Scientist: How does a small helical binder grip a surface that mixes exposed tyrosines and aliphatic side chains with many charges? The target is a DNA-cytosine methyltransferase from Enterobacter.

The target sequence: MDITRSYAKQLRRELTKEERRQWYLLRSRRFENYKFRRQHPVGNYILDFACCAARLAIELDGGQDAENQEYDRQRTLWLNQKGWYVIRFWNNELCNNEEAVLEKILETLKTLLPSPRPSP

The starting 66-residue minibinder: SLEEFLESIAGVSVEEAMELIFAVVKEMGLSDRQQKRAHRSLFNRWYRIRKRYLARMAREGKIPPQ

In silico complex, binder last:
Amino acid sequence: MDITRSYAKQLRRELTKEERRQWYLLRSRRFENYKFRRQHPVGNYILDFACCAARLAIELDGGQDAENQEYDRQRTLWLNQKGWYVIRFWNNELCNNEEAVLEKILETLKTLLPSPRPSP
Amino acid sequence: SLEEFLESIAGVSVEEAMELIFAVVKEMGLSDRQQKRAHRSLFNRWYRIRKRYLARMAREGKIPPQ
């Protein structure tokens, strides 16, 4: 507990502005035919954003260095084995290229779920 | 310490390290988002420790690098 408690104090931070912006956009009219959830659990992992109908995980990430690549690979392999498709965006991509991020998400949804949920 | 823990598991498989580190992170009392960040950060630190461990073992003729 002592080692985990010390590290936990260092890491206690709020949701990033990028994560809040992404959530706002996923609730917009552009995605009205898709249901997203935040912080969706799958096994030991918590997905940033999920469309369960499409089994699509959307991950926002601040790290690009080579040291992070193995973690992302292992996480993605595990999620793929559970039937989830994973797309990742860097935090600065959302800030600098928001339209491209949204277009990629829509393209991916249309590929994974060609017949979106019918309207109520 | 946290570094002593990570060093003690330098020789386990990558999959086992993911699970062992998650078990430690789960005890931290963090939000779900914070747990994800902590898991990633500790895994990356572990992975660097593991690379050094494997290099040392190879120099000492104990386990060939693969």
């Amino acid at each position: 507990m002592d080692i985990t408690r010390s590290y936990a104090k260092q890491l206690r931070r709020e949701l990033t502005k990028e994560e809040r912006r992404q959530w706002y956009l996923l609730r917009s009219r552009r995605f009205e035919n898709y249901k997203f959830r935040r912080q969706h659990p799958v096994g030991n992992y918590i997905l940033d954003f999920a469309c369960c109908a499409a089994r699509l995980a959307i991950e926002l990430d601040g790290g690009q260095d080579a040291e992070n690549q193995e973690y992302d690979r292992q996480r993605t392999l595990w999620l793929n084995q559970k039937g989830w498709y994973v797309i990742r965006f860097w935090n600065n991509e959302l800030c600098n290229n928001e339209e491209a991020v949204l277009e990629k998400i829509l393209e991916t949804l249309k590929t994974l779920l060609p017949s979106p949920r019918p309207s109520p | 310490s946290l570094e002593e823990f990570l060093e003690s598991i330098a020789g386990v498989s990558v999959e086992e390290a993911m699970e062992l580190i998650f078990a430690v992170v789960k005890e931290m009392g963090l939000s779900d988002r914070q747990q994800k960040r902590a898991h990633r950060s500790l895994f990356n630190r572990w992975y660097r420790i593991r690379k050094r461990y494997l290099a040392r073992m190879a120099r000492e003729g104990k386990i060939p690098p693969q």

Colleague: It has to cover nonpolar surface while accommodating those charges. Every structure and binding effect I describe is computed, not measured in a laboratory.

Scientist: Binder His39, in helix 3, touches target Tyr45 and Tyr71 and hydrogen-bonds to the latter. Before I order H39M, does it hurt binding?

Colleague: No, it's predicted to be essentially neutral. Methionine keeps only the Tyr71 packing, but binder Asn44 gains hydrogen bonds to the target backbone, perhaps compensating. The start remains our baseline, the best design so far.

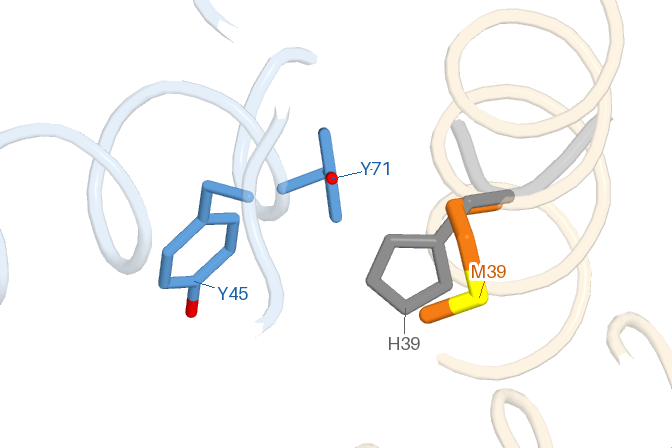
H39M with target Tyr45 and Tyr71, showing the old side chain in gray, the new in orange and target residues in blue. Here and below, any dashes link polar atoms that lie close in one sampled model; a bond that most other predictions lack is treated as absent in the text.

Scientist: Binder Asp32, in helix 3, rests against target Ile46. Might D32L bind more poorly?

Colleague: No; it is predicted to bind better. Leucine keeps Ile46 and adds target Gln39. A hydrocarbon probably suits this spot better than a carboxylate, which is costly to strip of water. D32L joins the baseline.

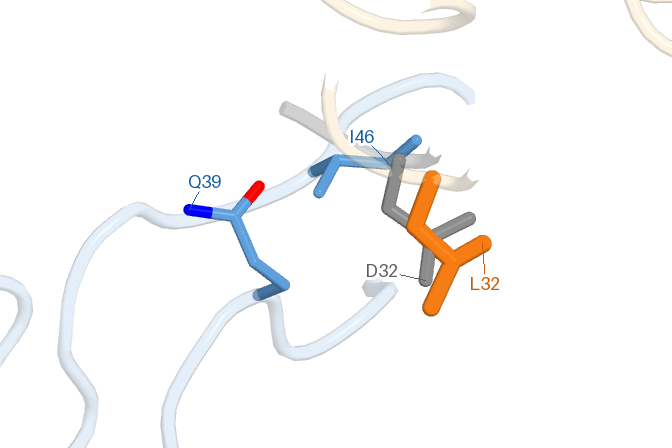
D32L with target Gln39 and Ile46.

Scientist: Binder Phe43, in helix 3, lies against target Glu70 and Tyr71. Say whether F43I hurts or helps.

Colleague: It hurts, in the prediction. Isoleucine retains Tyr71 but loses Glu70, probably because a short, branched chain cannot span what the ring covers.

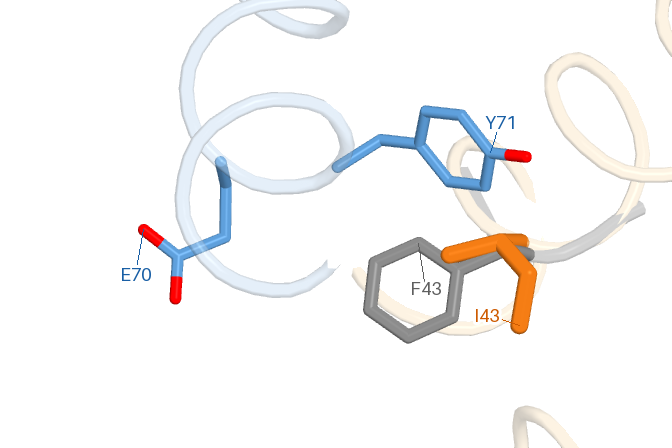
F43I with target Glu70 and Tyr71.

Scientist: Binder Lys36, in helix 3, touches target Ile46 and forms salt bridges with Asp48 and Glu59, near Arg75. Is binding worse or better with K36F?

Colleague: Far worse, the prediction says, and no reliable bound arrangement emerges. Phenylalanine cannot pair with the target's acids, which likely outweighs any relief of repulsion from Arg75.

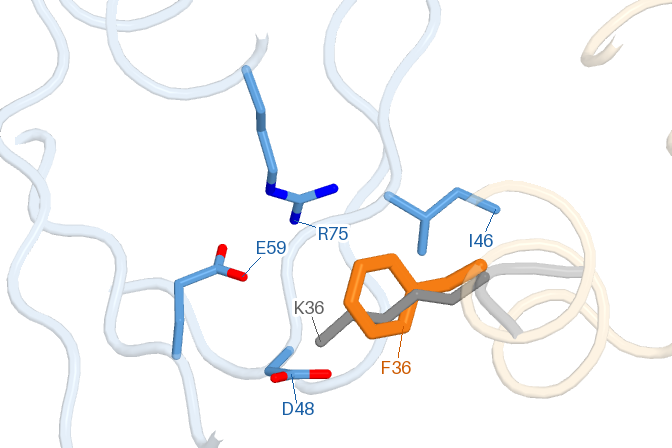
K36F with target Ile46, Asp48, Glu59 and Arg75.

Scientist: In the current baseline, binder His39 also touches target Asn44 and hydrogen-bonds to its backbone, besides its tyrosine contacts. Before I order H39M on this background, does it hurt?

Colleague: Yes, predicted binding suffers. Methionine again keeps only the packing against target Tyr71. Histidine has more to lose here, which may explain the difference from the earlier trial.

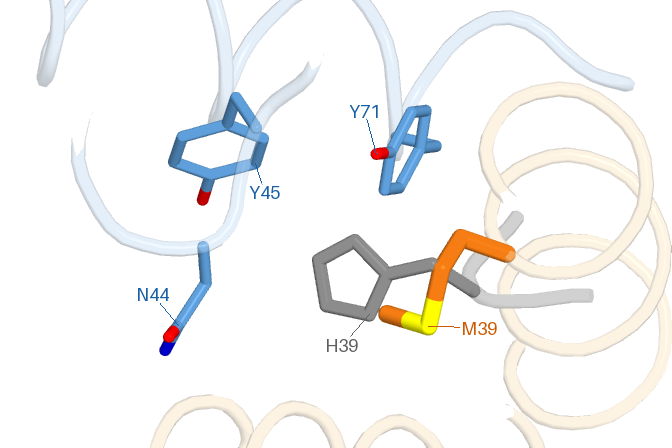
H39M with target Asn44, Tyr45 and Tyr71.

Scientist: Might F43N, replacing the binder's ring against target Glu70 and Tyr71, bind more poorly?

Colleague: Yes, much poorer binding is expected. Asparagine reaches only Tyr71, and binder Arg48 loses its salt bridge to target Glu67. A small amide seems a poor substitute for a broad nonpolar face.

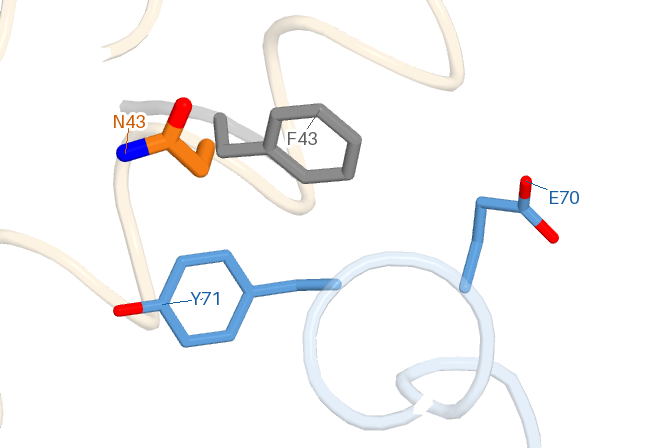
F43N with target Glu70 and Tyr71.

Scientist: Binder Leu30, in the loop before helix 3, just grazes target Leu11. Does L30N hurt or help?

Colleague: It hurts predicted binding badly, leaving the binder's placement uncertain. That faint contact doesn't explain so large an effect; leucine may support the loop's shape.

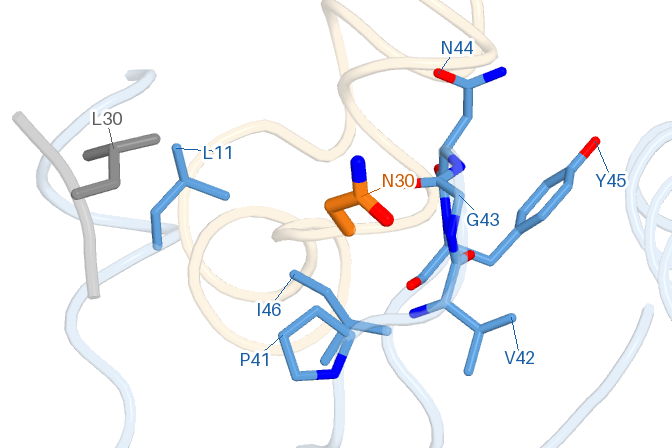
L30N laid onto the earlier design's pose, with target Leu11 and the stretch from Pro41 to Ile46.

Scientist: Binder Glu19, in helix 2, leans on target Asn44. Does binding get worse or better with E19A?

Colleague: Better, by the prediction. Alanine only brushes that asparagine, so contacts don't account for the gain. It may help by favoring the helix or removing a charge from the rim. E19A is carried forward with D32L.

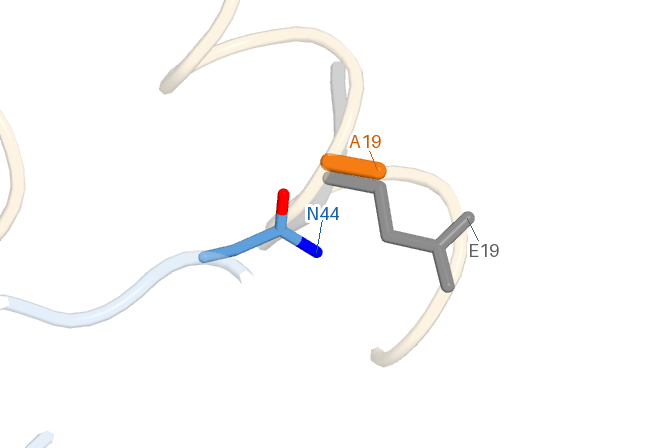
E19A with target Asn44.

Scientist: Binder Arg33, in helix 3, touches target Leu15 and Gln39 and pairs with the target's Glu19. Before R33K goes on the order sheet, does it hurt?

Colleague: No, it's computed to be about neutral, so the baseline stands. Lysine loses Gln39 but keeps Leu15 and the salt bridge, suggesting that either long cation serves.

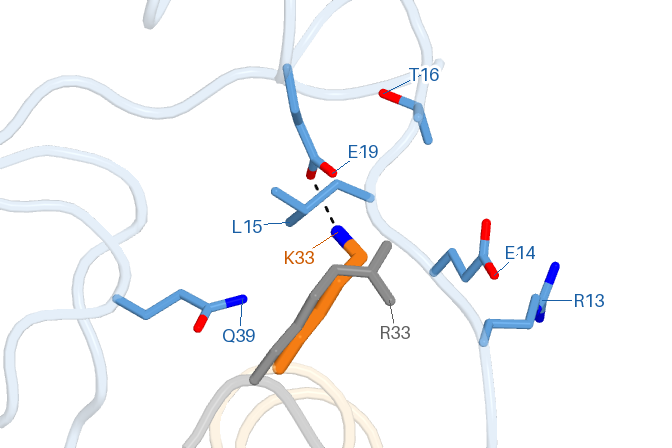
R33K with target residues including Leu15, Glu19 and Gln39.

Scientist: Binder Arg37, a helical turn along, touches target Leu11 and sits near the like charge of target Arg13. Might R37K bind more poorly?

Colleague: No; predicted binding is similar. Lysine keeps Leu11 and pairs with target Glu14, but binder Ser41 and Leu42 lose target Tyr7, and binder Arg48 loses its salt bridge. These changes may cancel. Arginine stays.

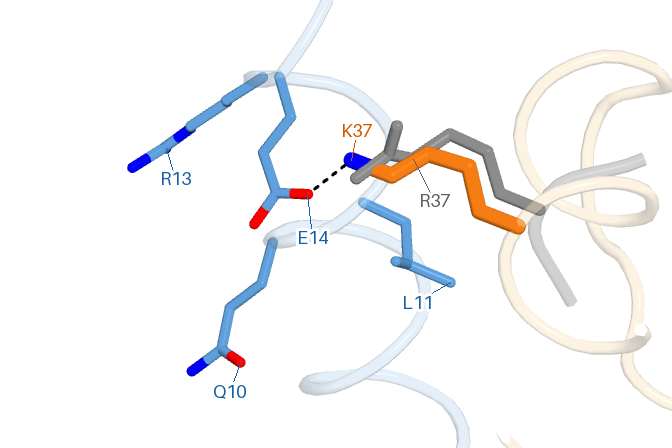
R37K with target Gln10, Leu11, Arg13 and Glu14.

Scientist: F43K puts a cation where binder Phe43 meets target Glu70 and Tyr71. Say whether it hurts or helps.

Colleague: It is predicted to hurt severely, and no dependable complex emerges. A possible charge pair with Glu70 apparently cannot replace the ring's packing.

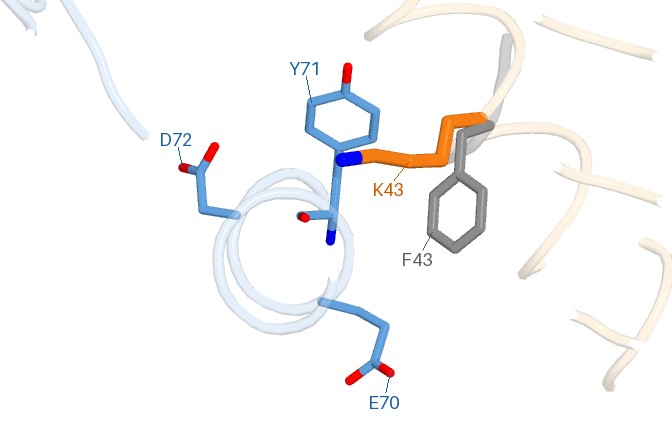
F43K laid onto the earlier design's pose, with target Glu70, Tyr71 and Asp72.

Scientist: Binder Phe22, in helix 2, contacts target Asn44 and Ile46. Is F22M worse or better?

Colleague: Better, as modelled. Methionine keeps only target Asn44, while binder Met28 gains target Tyr7 and binder Arg37 loses target Leu11. A flexible chain may let the helix settle more comfortably, though the contacts give no clear reason. F22M joins the baseline.

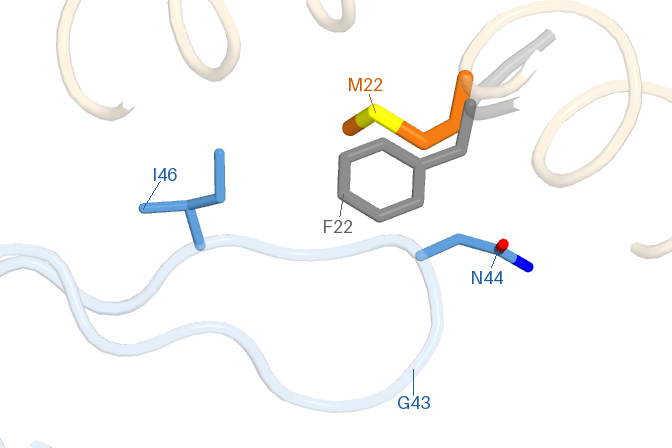
F22M with target Gly43, Asn44 and Ile46.

Scientist: F43M keeps the binder nonpolar where its ring meets target Glu70 and Tyr71. Before I order it, does it hurt?

Colleague: Yes, predicted binding suffers greatly, with no trustworthy docking. Hydrophobicity alone seems insufficient here; the ring's flat, rigid shape probably matters.

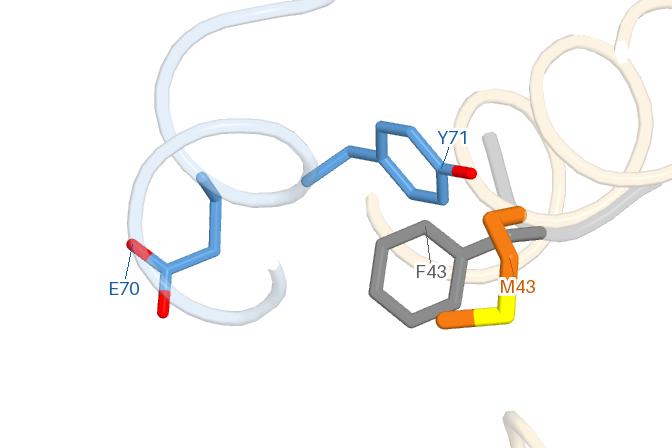
F43M with target Glu70 and Tyr71.

Scientist: Binder Arg40, in helix 3, lies along target Asn68 and Tyr71. Might R40L bind more poorly?

Colleague: Yes, far poorer binding is expected. Leucine makes no consistent contact with the target. It probably lacks both the reach and the charge that suit this acidic neighborhood.

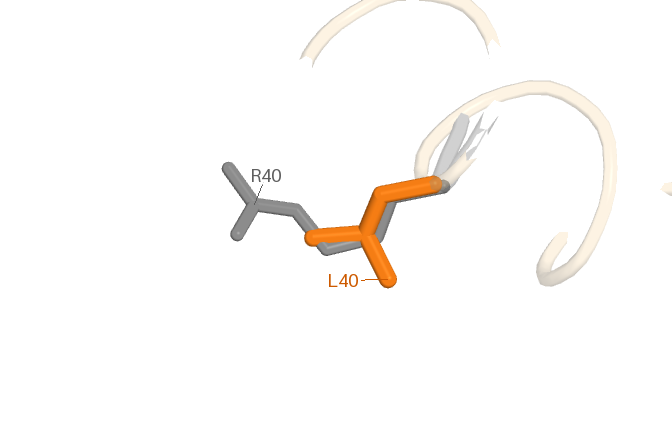
R40L with the old binder laid onto the new pose, and no target residue close enough to draw.

Scientist: On the updated baseline, binder Phe43 still covers target Glu70 and Tyr71. Does F43N hurt or help here?

Colleague: It hurts greatly again in the prediction. Asparagine keeps only Tyr71. Binder Arg40 gains a salt bridge to target Asp72, among other shifts, but these apparently cannot make up for the ring.

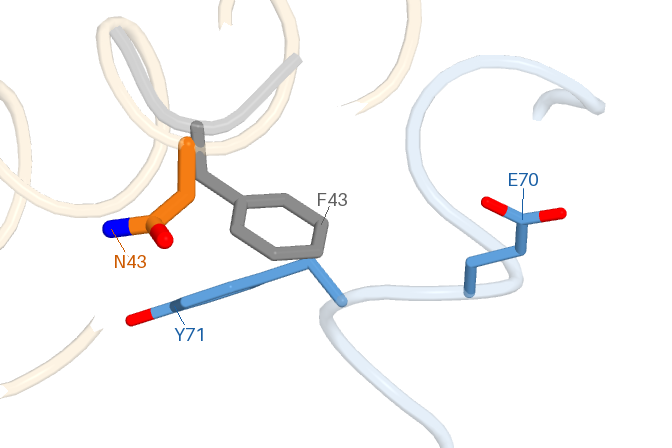
F43N with target Glu70 and Tyr71.

Scientist: Binder Ala19 scarcely reaches target Asn44. Does binding get worse or better with A19K?

Colleague: Most likely neither, by the prediction. Lysine makes the same glancing contact, and alanine stays. Since they fare alike, the earlier gain may owe more to removing glutamate than to shrinking the side chain.

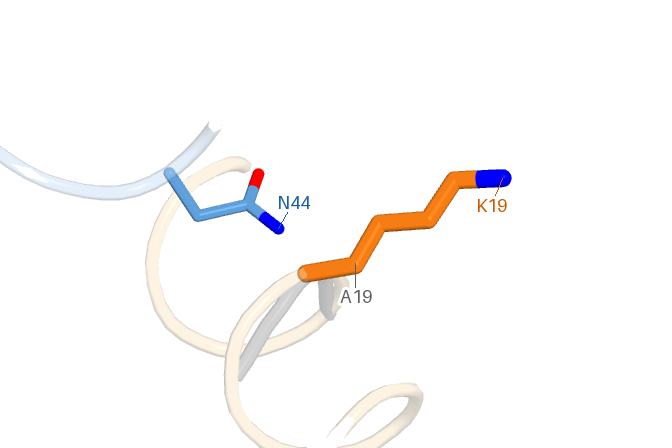
A19K with target Asn44.

Scientist: Binder Ser41, in helix 3, hydrogen-bonds to target Tyr7. Before I order S41D, does it hurt?

Colleague: No, it's modelled as essentially neutral. Aspartate loses the bond and only skims target Tyr7 and Leu11, while binder Leu30 settles against Leu11. The bond appears dispensable, but the baseline keeps serine.

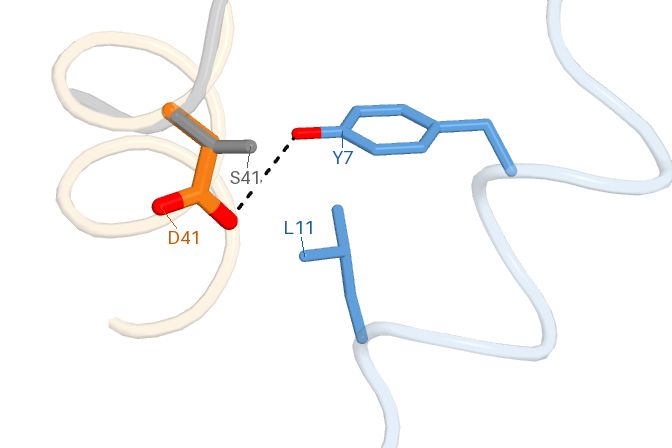
S41D with target Tyr7 and Leu11.

Scientist: Which design ranks best overall?

Colleague: The one with the mutations E19A+F22M+D32L. It is predicted to bind far better than the start, with a confidently modelled interface.

Its sequence: SLEEFLESIAGVSVEEAMALIMAVVKEMGLSLRQQKRAHRSLFNRWYRIRKRYLARMAREGKIPPQ

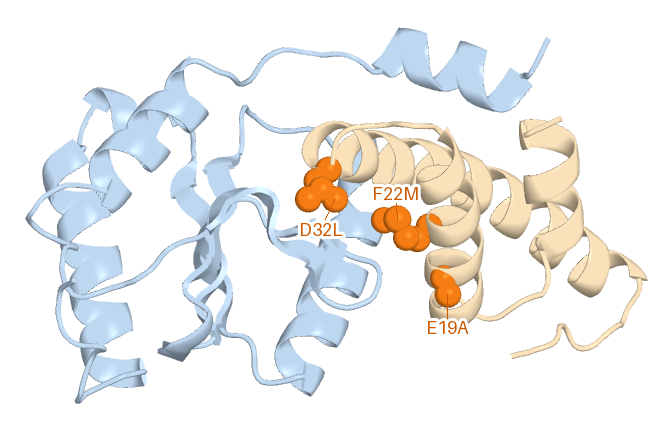
The whole final complex, with the target pale blue, the binder pale orange and side chains that differ from the start as orange spheres.

Scientist: So what does this target want from a binder?

Colleague: The predictions favor an interface carried by binder helix 3: an aromatic ring at position 43 against target Glu70 and Tyr71, a cation at 36 for target Asp48 and Glu59, and arginine's reach at 40. They also favor a hydrogen-bonding histidine at 39 beside target Tyr71, and a nonpolar residue at 32 against target Ile46. Elsewhere in the binder, they prefer leucine to asparagine at 30, methionine to phenylalanine at 22, and alanine or lysine at 19.

Lysine is tolerated at binder positions 33 and 37, as is aspartate at 41. The predictions argue against acids at 19 and 32, nonpolar replacements for the cations at 36 and 40, and giving up the ring at 43.